The binder covers a largely hydrophobic patch of strands, bordered by loops with charged side chains, on the autoproteolytic subunit of translesion DNA polymerase V from Pseudomonadota. It is a 79-residue minibinder that lays its second strand along a target strand and its helix across the patch. All structures and outcomes here come from computation, not measurement.

Target: MRWPVQAGFPSPAEDDQEPAIDLNALLVPHPEATFLLRVRGHSMTGAGIDDGDVLLVDKALTPSHGRIVIAVVDGEFTVKRLHLSGDGVRLEAANPDYAPIRFQDGQELQVWGVVTRVIKTL

Starting binder: PERYYRYRFRVYIDRDGRILVDVERLPASPREPILEYDADADGNVTLTFELNIPPGDPDALIRALDALIDEARALARAR

A model of the two together, with the target as the first chain:
Amino acid sequence: MRWPVQAGFPSPAEDDQEPAIDLNALLVPHPEATFLLRVRGHSMTGAGIDDGDVLLVDKALTPSHGRIVIAVVDGEFTVKRLHLSGDGVRLEAANPDYAPIRFQDGQELQVWGVVTRVIKTL
Amino acid sequence: PERYYRYRFRVYIDRDGRILVDVERLPASPREPILEYDADADGNVTLTFELNIPPGDPDALIRALDALIDEARALARAR
């Protein structure tokens, strides 16, 4: 779905009384469940997430296939892409130096939240 | 294979209520758990929680972070 220009991005030529763009409303649908998290490590560089970036994490979203999530694996909070298939659950890095993490039957994937945005400081 | 790691959870909350979370895993330490509170002149609050946690208990890690976030929110409201 495309955001309408008048609703989310006011036209400078049409109405000086429209509110400024509310980035929180556009980017943060669940404010009380949304947090910023600083990235540590390099496992997701192929997805444009670099060490030191800040992630917008939404704890109200249900993790689904293909989403980037914050999970706890081997005692570490880590950012990975979630892969759900008929063959099982795995967490995939976007960096060929990192192997996928697979879960055996009976192991539970522990997700803290779903990553919706990357905030980079240029 | 470590039986424990030391985890440093930091929650920063600004005057507008925006929350930044940072979690760092460190080598285990014999030090007592640490809970520290700091506020600057601009009303920004930092809460630091540091303790040893077994790495095989991911629920404990999530609970610790979520509890620290709740505490930070409570301290910010009391200002």
């Amino acid at each position: 779905m495309r955001w309408p220009v008048q609703a989310g991005f006011p036209s400078p030529a049409e109405d000086d009384q429209e509110p400024a763009i509310d980035l929180n409303a556009l980017l943060v649908p669940h404010p009380e469940a949304t947090f910023l998290l600083r990235v540590r490590g390099h496992s997701m560089t192929g997805a444009g997430i670099d060490d030191g970036d800040v992630l917008l994490v939404d704890k109200a979203l249900t993790p689904s296939h293909g989403r980037i999530v914050i999970a706890v694996v081997d005692g570490e909070f880590t950012v990975k892409r979630l892969h759900l298939s008929g063959d099982g659950v795995r967490l995939e890095a976007a960096n060929p130096d990192y192997a996928p993490i697979r879960f055996q039957d009976g192991q539970e994937l522990q997700v803290w939240g779903v990553v919706t945005r990357v905030i980079k400081t240029l | 294979p470590e039986r424990y790691y030391r985890y440093r959870f930091r929650v920063y909350i600004d005057r507008d209520g925006r929350i930044l979370v940072d979690v760092e895993r460190l080598p285990a330490s014999p030090r007592e758990p640490i809970l520290e509170y700091d506020a600057d002149a601009d009303g920004n609050v930092t809460l630091t929680f540091e303790l040893n946690i077994p790495p095989g208990d991911p629920d404990a890690l999530i609970r610790a972070l979520d509890a620290l976030i709740d505490e930070a929110r409570a301290l910010a409201r009391a200002r």

Every mutation is made in the binder. Each design is compared with the parent sequence, the best one so far.

## Design 1

Problem: Binder Arg25 forms a salt bridge with target Glu76 and hydrogen bonds to the backbone of Asp74 and Gly75. Binder Asp66 pairs with target Lys59 and hydrogen-bonds to Trp112. What happens with asparagine in place of Arg25 and glutamate in place of Asp66?

Solution: Predicted affinity decreases sharply, and no reliable binding arrangement emerges. Asparagine lacks arginine's charge and reach, while glutamate may be too long; either could be responsible.

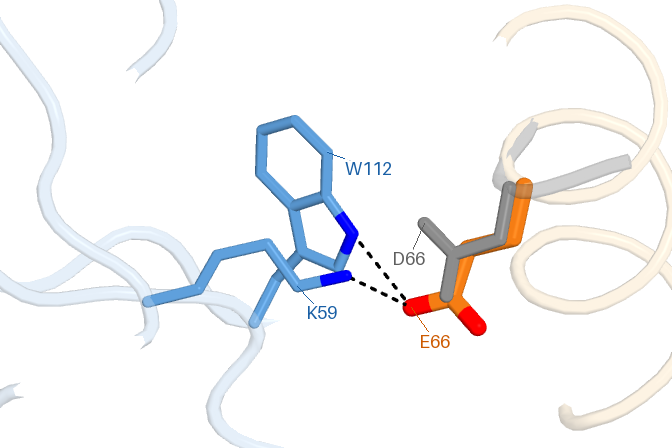
Glutamate in place of Asp66 near target Lys59 and Trp112, with the old side chain gray, the new one orange and target residues blue. These views use one predicted model apiece and draw its polar contacts as dashes; some don't hold up in repeat predictions, and the text doesn't count them.

## Design 2

Problem: On the second strand, Val21 makes backbone hydrogen bonds with target Leu36 and Arg38 and rests against Leu37 and Trp112. How does tyrosine in place of Val21 fare?

Solution: It is expected to reduce affinity. The binder's position becomes uncertain, perhaps because the ring is too bulky for this space.

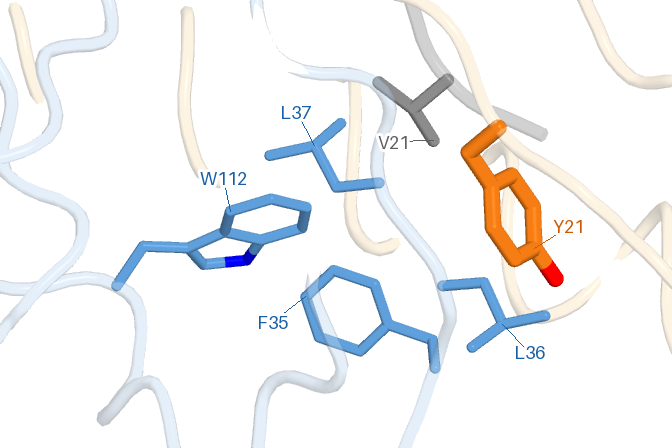
Tyrosine in place of Val21, with target Phe35, Leu36, Leu37 and Trp112.

## Design 3

Problem: Leu20, on the same strand, lies against target Leu36 and Leu37, and Asp66 engages target Lys59 and Trp112. What follows from alanine in place of Leu20 and tryptophan in place of Asp66?

Solution: The pair is predicted to diminish binding greatly, leaving no dependable model of the complex. Lost hydrophobic surface and a lost negative charge are both plausible causes.

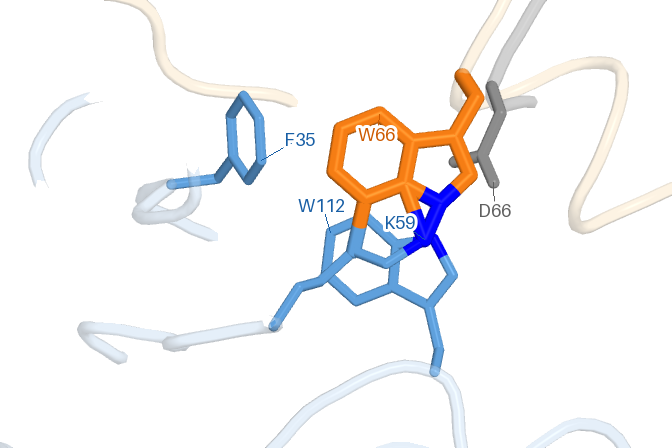
Tryptophan in place of Asp66, with target Phe35, Lys59 and Trp112.

## Design 4

Problem: Leu20 touches target Leu36 and Leu37. What does tryptophan in place of Leu20 do?

Solution: Predicted affinity increases greatly, and this becomes the parent sequence. Trp20 keeps target Leu36 and trades Leu37 for Val54, while binder Arg18 also meets Leu36. The broad ring probably covers more hydrophobic surface, outweighing the loss of Val21's backbone bond to target Arg38 and Glu24's contact with target Arg40.

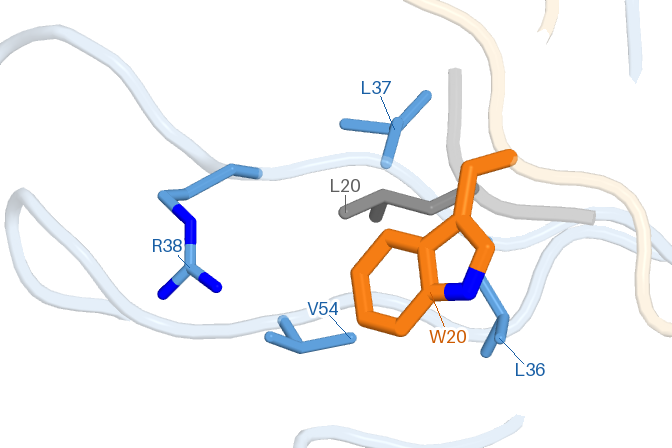
Tryptophan in place of Leu20, with target Leu36, Leu37, Arg38 and Val54.

## Design 5

Problem: Strand residue Val23 touches target Phe77 and bonds through its backbone to Arg40. Helix residue Leu65 sits against target Phe77 and Trp112. What comes of tryptophan in place of Val23 and tyrosine in place of Leu65?

Solution: A large drop in affinity is predicted. Yet Tyr65 keeps both partners, and Trp23 adds target Leu37, Ile70 and a hydrogen bond to the Phe77 backbone. The contacts do not explain the drop, though two rings may crowd Phe77.

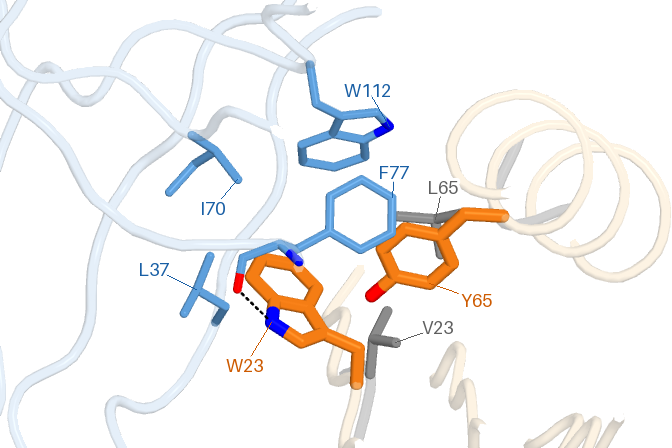
Tryptophan in place of Val23 and tyrosine in place of Leu65, with target Leu37, Ile70, Phe77 and Trp112.

## Design 6

Problem: Tyr7, on the first strand, lies on target Gly75 and hydrogen-bonds to its backbone. Ile19, on the second, touches target Phe35 and pairs backbones with Leu36. What is the effect of glutamate in place of Tyr7 and alanine in place of Ile19?

Solution: Together they are expected to reduce affinity severely. Glu7 only grazes Gly75, and Ala19 keeps its contacts with a smaller side chain. Reduced packing at either site probably outweighs a new salt bridge from binder Glu24 to target Arg40.

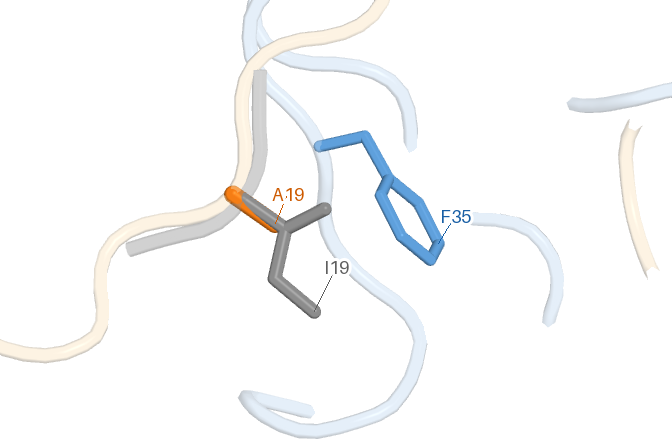
Alanine in place of Ile19, beside target Phe35.

## Design 7

Problem: Trp20 covers target Leu36 and Val54, while Phe49, on the fourth strand, has no lasting target contact. What happens with methionine in place of Trp20 and glutamine in place of Phe49?

Solution: Predicted affinity falls steeply. Met20 reaches the same partners and Gln49 none, but binder Val21 loses target Leu37 and contacts around target Gly75 rearrange. Methionine may cover less surface, or glutamine may unsettle the binder's fold.

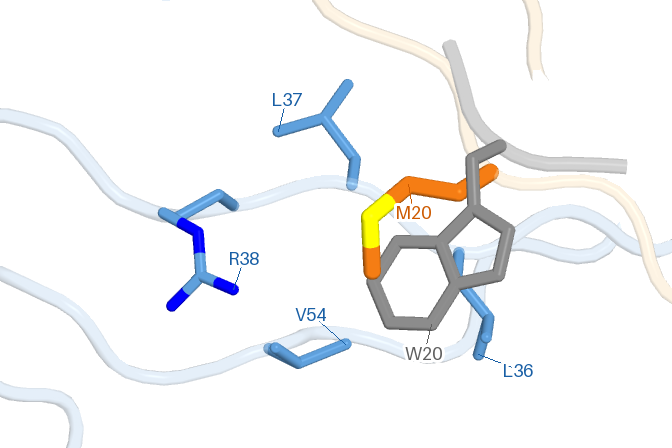
Methionine in place of Trp20, with target Leu36, Leu37, Arg38 and Val54.

## Design 8

Problem: Asp22, on the second strand, forms a salt bridge with target Arg40. How does glutamate in place of Asp22 compare?

Solution: This mutation is predicted to diminish binding. The salt bridge survives, but neighbouring Val21 loses target Leu37, suggesting that the longer acid nudges the strand out of position.

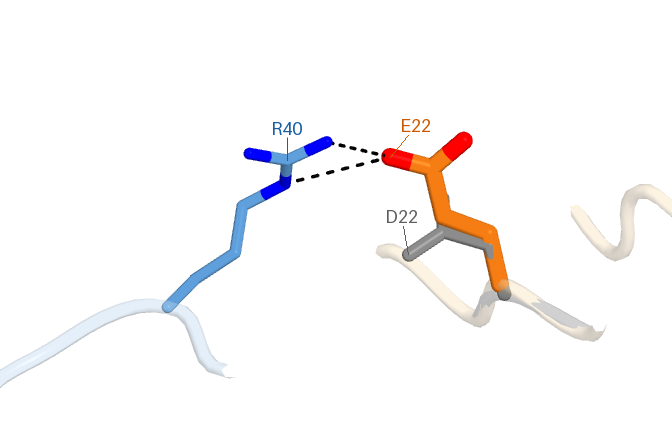
Glutamate in place of Asp22, beside target Arg40.

## Design 9

Problem: Ile19 meets target Phe35 and the Leu36 backbone, and helix residue Asp59 just brushes target Gln110. What results from valine in place of Ile19 and alanine in place of Asp59?

Solution: The pair is expected to enhance affinity, and both mutations enter the parent sequence. The contacts are unchanged and offer no explanation. Valine suits strands and alanine suits helices, so either might steady the binder.

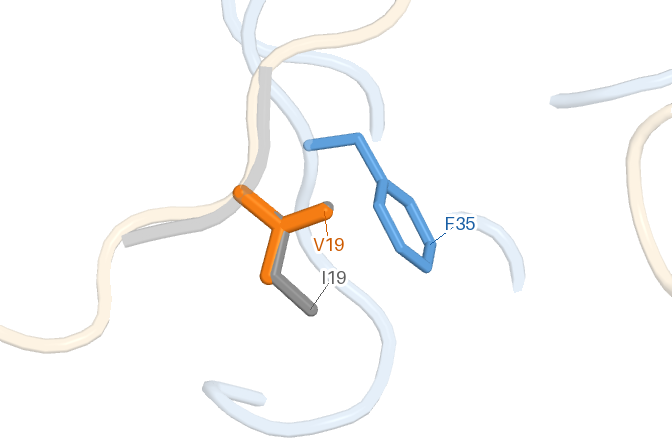
Valine in place of Ile19, beside target Phe35.

## Design 10

Problem: On the helix, Leu61 nestles against target Val72, Gly75 and Phe77, and Ile69 against target Phe35. What do tyrosine in place of Leu61 and glutamate in place of Ile69 do?

Solution: Predicted affinity decreases greatly, and the binder cannot be placed with confidence. Tyrosine may overfill its site, and glutamate would bring a charge against a hydrophobic ring.

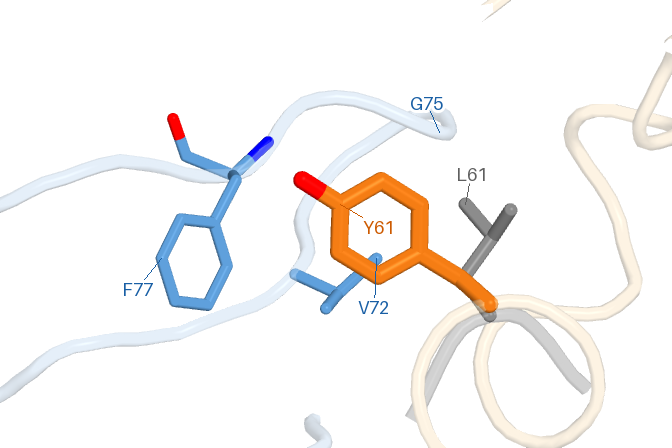
Tyrosine in place of Leu61, with target Val72, Gly75 and Phe77.

## Design 11

Problem: Ala76, late in the binder's helix, makes no consistent target contact. What is the effect of glutamine in place of Ala76?

Solution: Predicted affinity is essentially unchanged, so the parent sequence stands. Gln76 also stays clear of the target, which probably explains the tolerance.

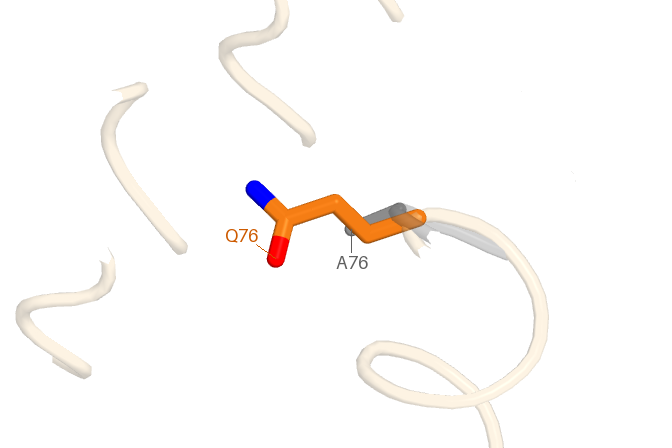
Glutamine in place of Ala76, with no target residue near enough to draw.

## Design 12

Problem: Strand residue Arg18 leans on target Leu36, and Pro58, early in the helix, on target Val72 and Gln110. What happens with alanine in place of Arg18 and alanine in place of Pro58?

Solution: The design is predicted to boost binding and becomes the parent sequence. Ala18 hardly reaches Leu36, Ala58 keeps both partners, and binder Pro55 regains a backbone hydrogen bond with target Gly75. Removing proline may let the adjoining loop settle, although neither mutation is tested alone.

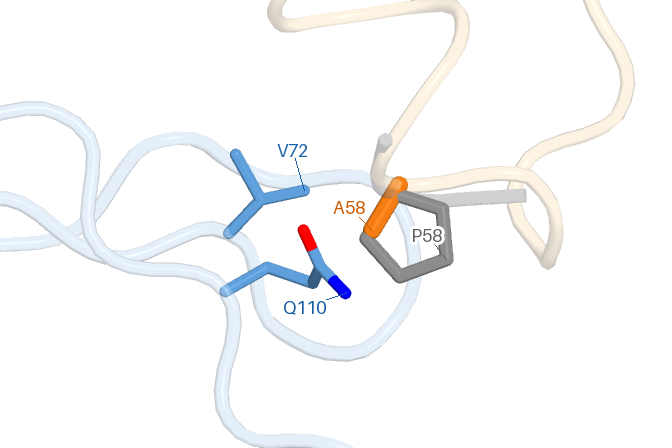
Alanine in place of Pro58, with target Val72 and Gln110.

## Design 13

Problem: Val21 now touches target Phe35, Leu37 and Trp112, and Asp22 pairs with target Arg40. How do alanine in place of Val21 and asparagine in place of Asp22 fare?

Solution: They are expected to reduce affinity. Ala21 retains only its backbone bond to target Leu36, and neutral Asn22 loses the salt bridge. Given the tyrosine result, position 21 seems to need a side chain of intermediate size.

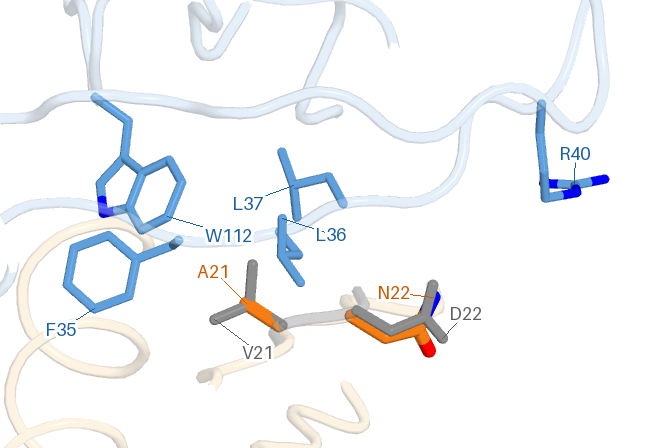
Alanine in place of Val21 and asparagine in place of Asp22, with target Phe35, Leu36, Leu37, Arg40 and Trp112.

## Design 14

Problem: Leu61 contacts target Val72, Gly75 and Phe77, while Asp66 holds target Lys59 and Trp112. What follows from glutamate in place of Leu61 and serine in place of Asp66?

Solution: Predicted affinity drops sharply. The binder shifts, and Glu61 finds no stable partner. Ser66 hydrogen-bonds with Lys59 and Trp112 but cannot form a salt bridge. Lost packing and lost charge pairing may both contribute.

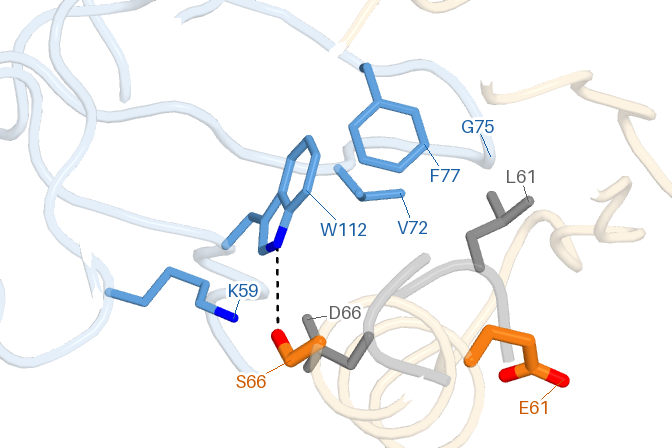
Serine in place of Asp66 and glutamate in place of Leu61, with target Lys59, Val72, Gly75, Phe77 and Trp112.

## Design 15

Problem: Helix residue Arg73 makes a salt bridge with target Glu32, hydrogen-bonds to its backbone and touches Phe35. Terminal Arg79 has no regular partner. What comes of lysine in place of Arg73 and glutamine in place of Arg79?

Solution: Binding is predicted to stay about level, and neither mutation is kept. Lys73 retains only the bond to the Glu32 backbone, Gln79 stays free, and binder Val23 regains its backbone bond to target Arg40. Arg73's other contacts appear dispensable here.

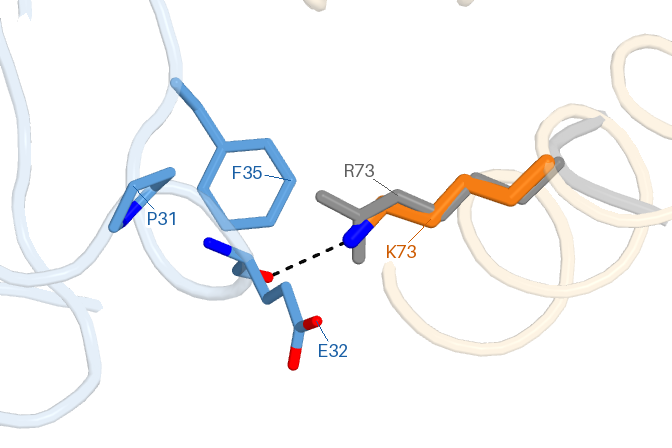
Lysine in place of Arg73, with target Pro31, Glu32 and Phe35.

## Design 16

Problem: Ala58 touches target Val72 and Gln110, and Ile62, a helical turn along, touches both plus Phe77 and Trp112. What happens with glutamine in place of Ala58 and threonine in place of Ile62?

Solution: Predicted affinity decreases. Gln58 hydrogen-bonds to the target backbone at Val72, Asp74 and Gly75, but Thr62 keeps only Phe77 and Trp112. The new bonds apparently do not repay the lost hydrophobic packing.

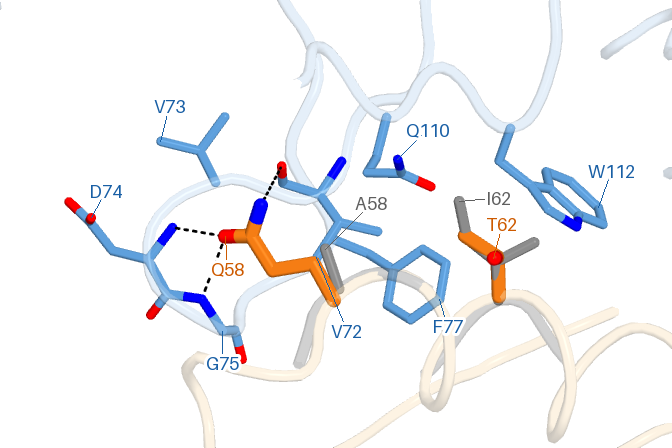
Threonine in place of Ile62 and glutamine in place of Ala58, with target residues including Val72, Gly75, Phe77 and Trp112.

## Design 17

Problem: Arg10, on the first strand, has no persistent target contact, and loop residue Pro55 bonds backbone to backbone with target Gly75. What do glutamate in place of Arg10 and arginine in place of Pro55 do?

Solution: They are predicted to diminish binding. Neither new residue engages the target, and binder Arg25 also loses its bond to Gly75. Proline's rigidity may help hold the loop in position, though Glu10 could share the blame.

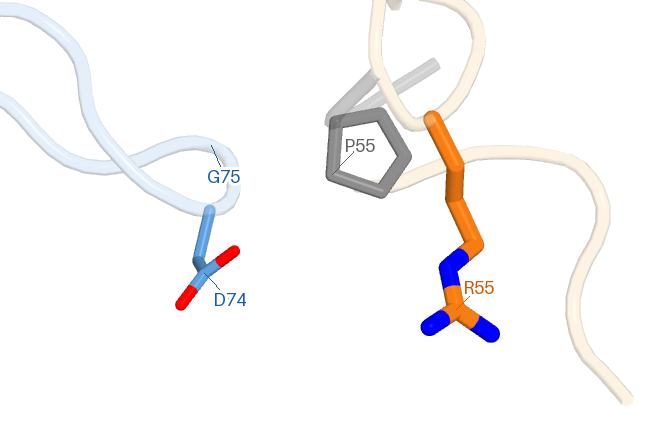
Arginine in place of Pro55, with target Asp74 and Gly75.

## Design 18

Problem: Tyr7 rests on and hydrogen-bonds to target Gly75, and Arg73 engages target Glu32 and Phe35. What results from tryptophan in place of Tyr7 and aspartate in place of Arg73?

Solution: The pair is expected to reduce affinity greatly. Trp7 moves onto target Glu76 and Phe77, binder Arg25 loses its bonds to the target backbone, and Asp73 loses touch. The larger ring may disturb Arg25, and target Glu32 may repel the aspartate.

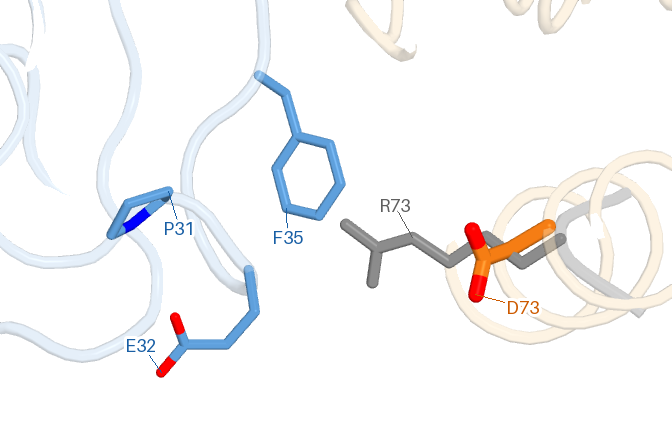
Aspartate in place of Arg73, with target Pro31, Glu32 and Phe35.

## Design 19

Problem: Asp22 pairs with target Arg40, and Asp66 with target Lys59 and Trp112. What is the effect of glutamate in place of Asp22 and glutamine in place of Asp66?

Solution: Predicted affinity decreases steeply, and the binder shifts. Glu22 keeps its salt bridge, but Gln66 manages only a hydrogen bond to Lys59. Glu22 alone costs less in an earlier parent sequence, suggesting that losing Asp66 adds to the damage.

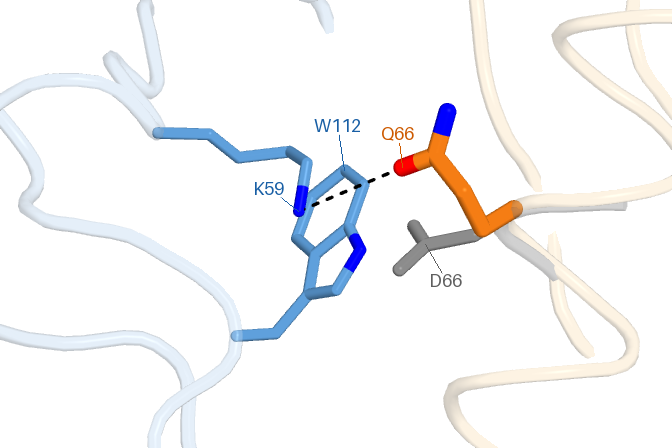
Glutamine in place of Asp66, with target Lys59 and Trp112.

## What the predictions favor

Design 12 is the best overall, with a confidently modelled interface and far higher predicted affinity than the start. It carries Ala18, Val19, Trp20, Ala58 and Ala59.

Final binder: PERYYRYRFRVYIDRDGAVWVDVERLPASPREPILEYDADADGNVTLTFELNIPPGDAAALIRALDALIDEARALARAR

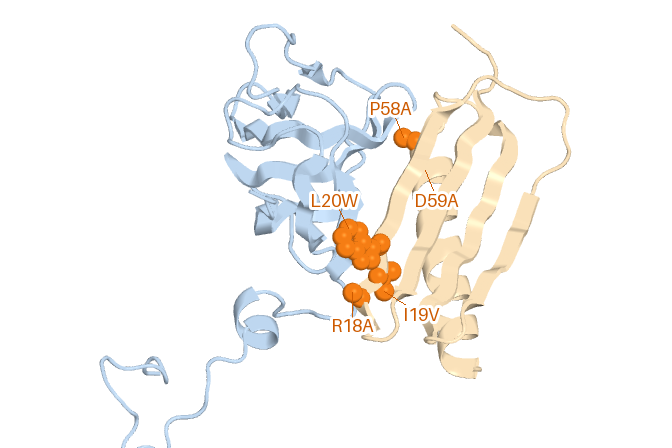
The final complex, with the target pale blue, the binder pale orange and side chains that differ from the start as orange spheres.

The predictions favor a strand paired with target Leu36, carrying tryptophan at binder position 20 over target Leu36 and Val54, the clearest single gain. Compact hydrophobic side chains suit binder positions 19, 21 and 23. On the helix, alanine fits at 58, and aliphatic Leu61, Ile62, Leu65 and Ile69 cover target Phe35, Val72, Phe77 and Trp112.

At the rim, they favor short acids at binder positions 22 and 66, facing target Arg40 and Lys59, and arginine or lysine at 73, facing target Glu32. Binder Tyr7, Arg25 and Pro55 hold the target loop around Gly75.

The predictions argue against rings at binder positions 21, 23, 61 and 65, polar or charged groups on the hydrophobic patch, and longer or neutral replacements for the two aspartates. Most of these warnings rest on paired mutations, so individual blame remains uncertain.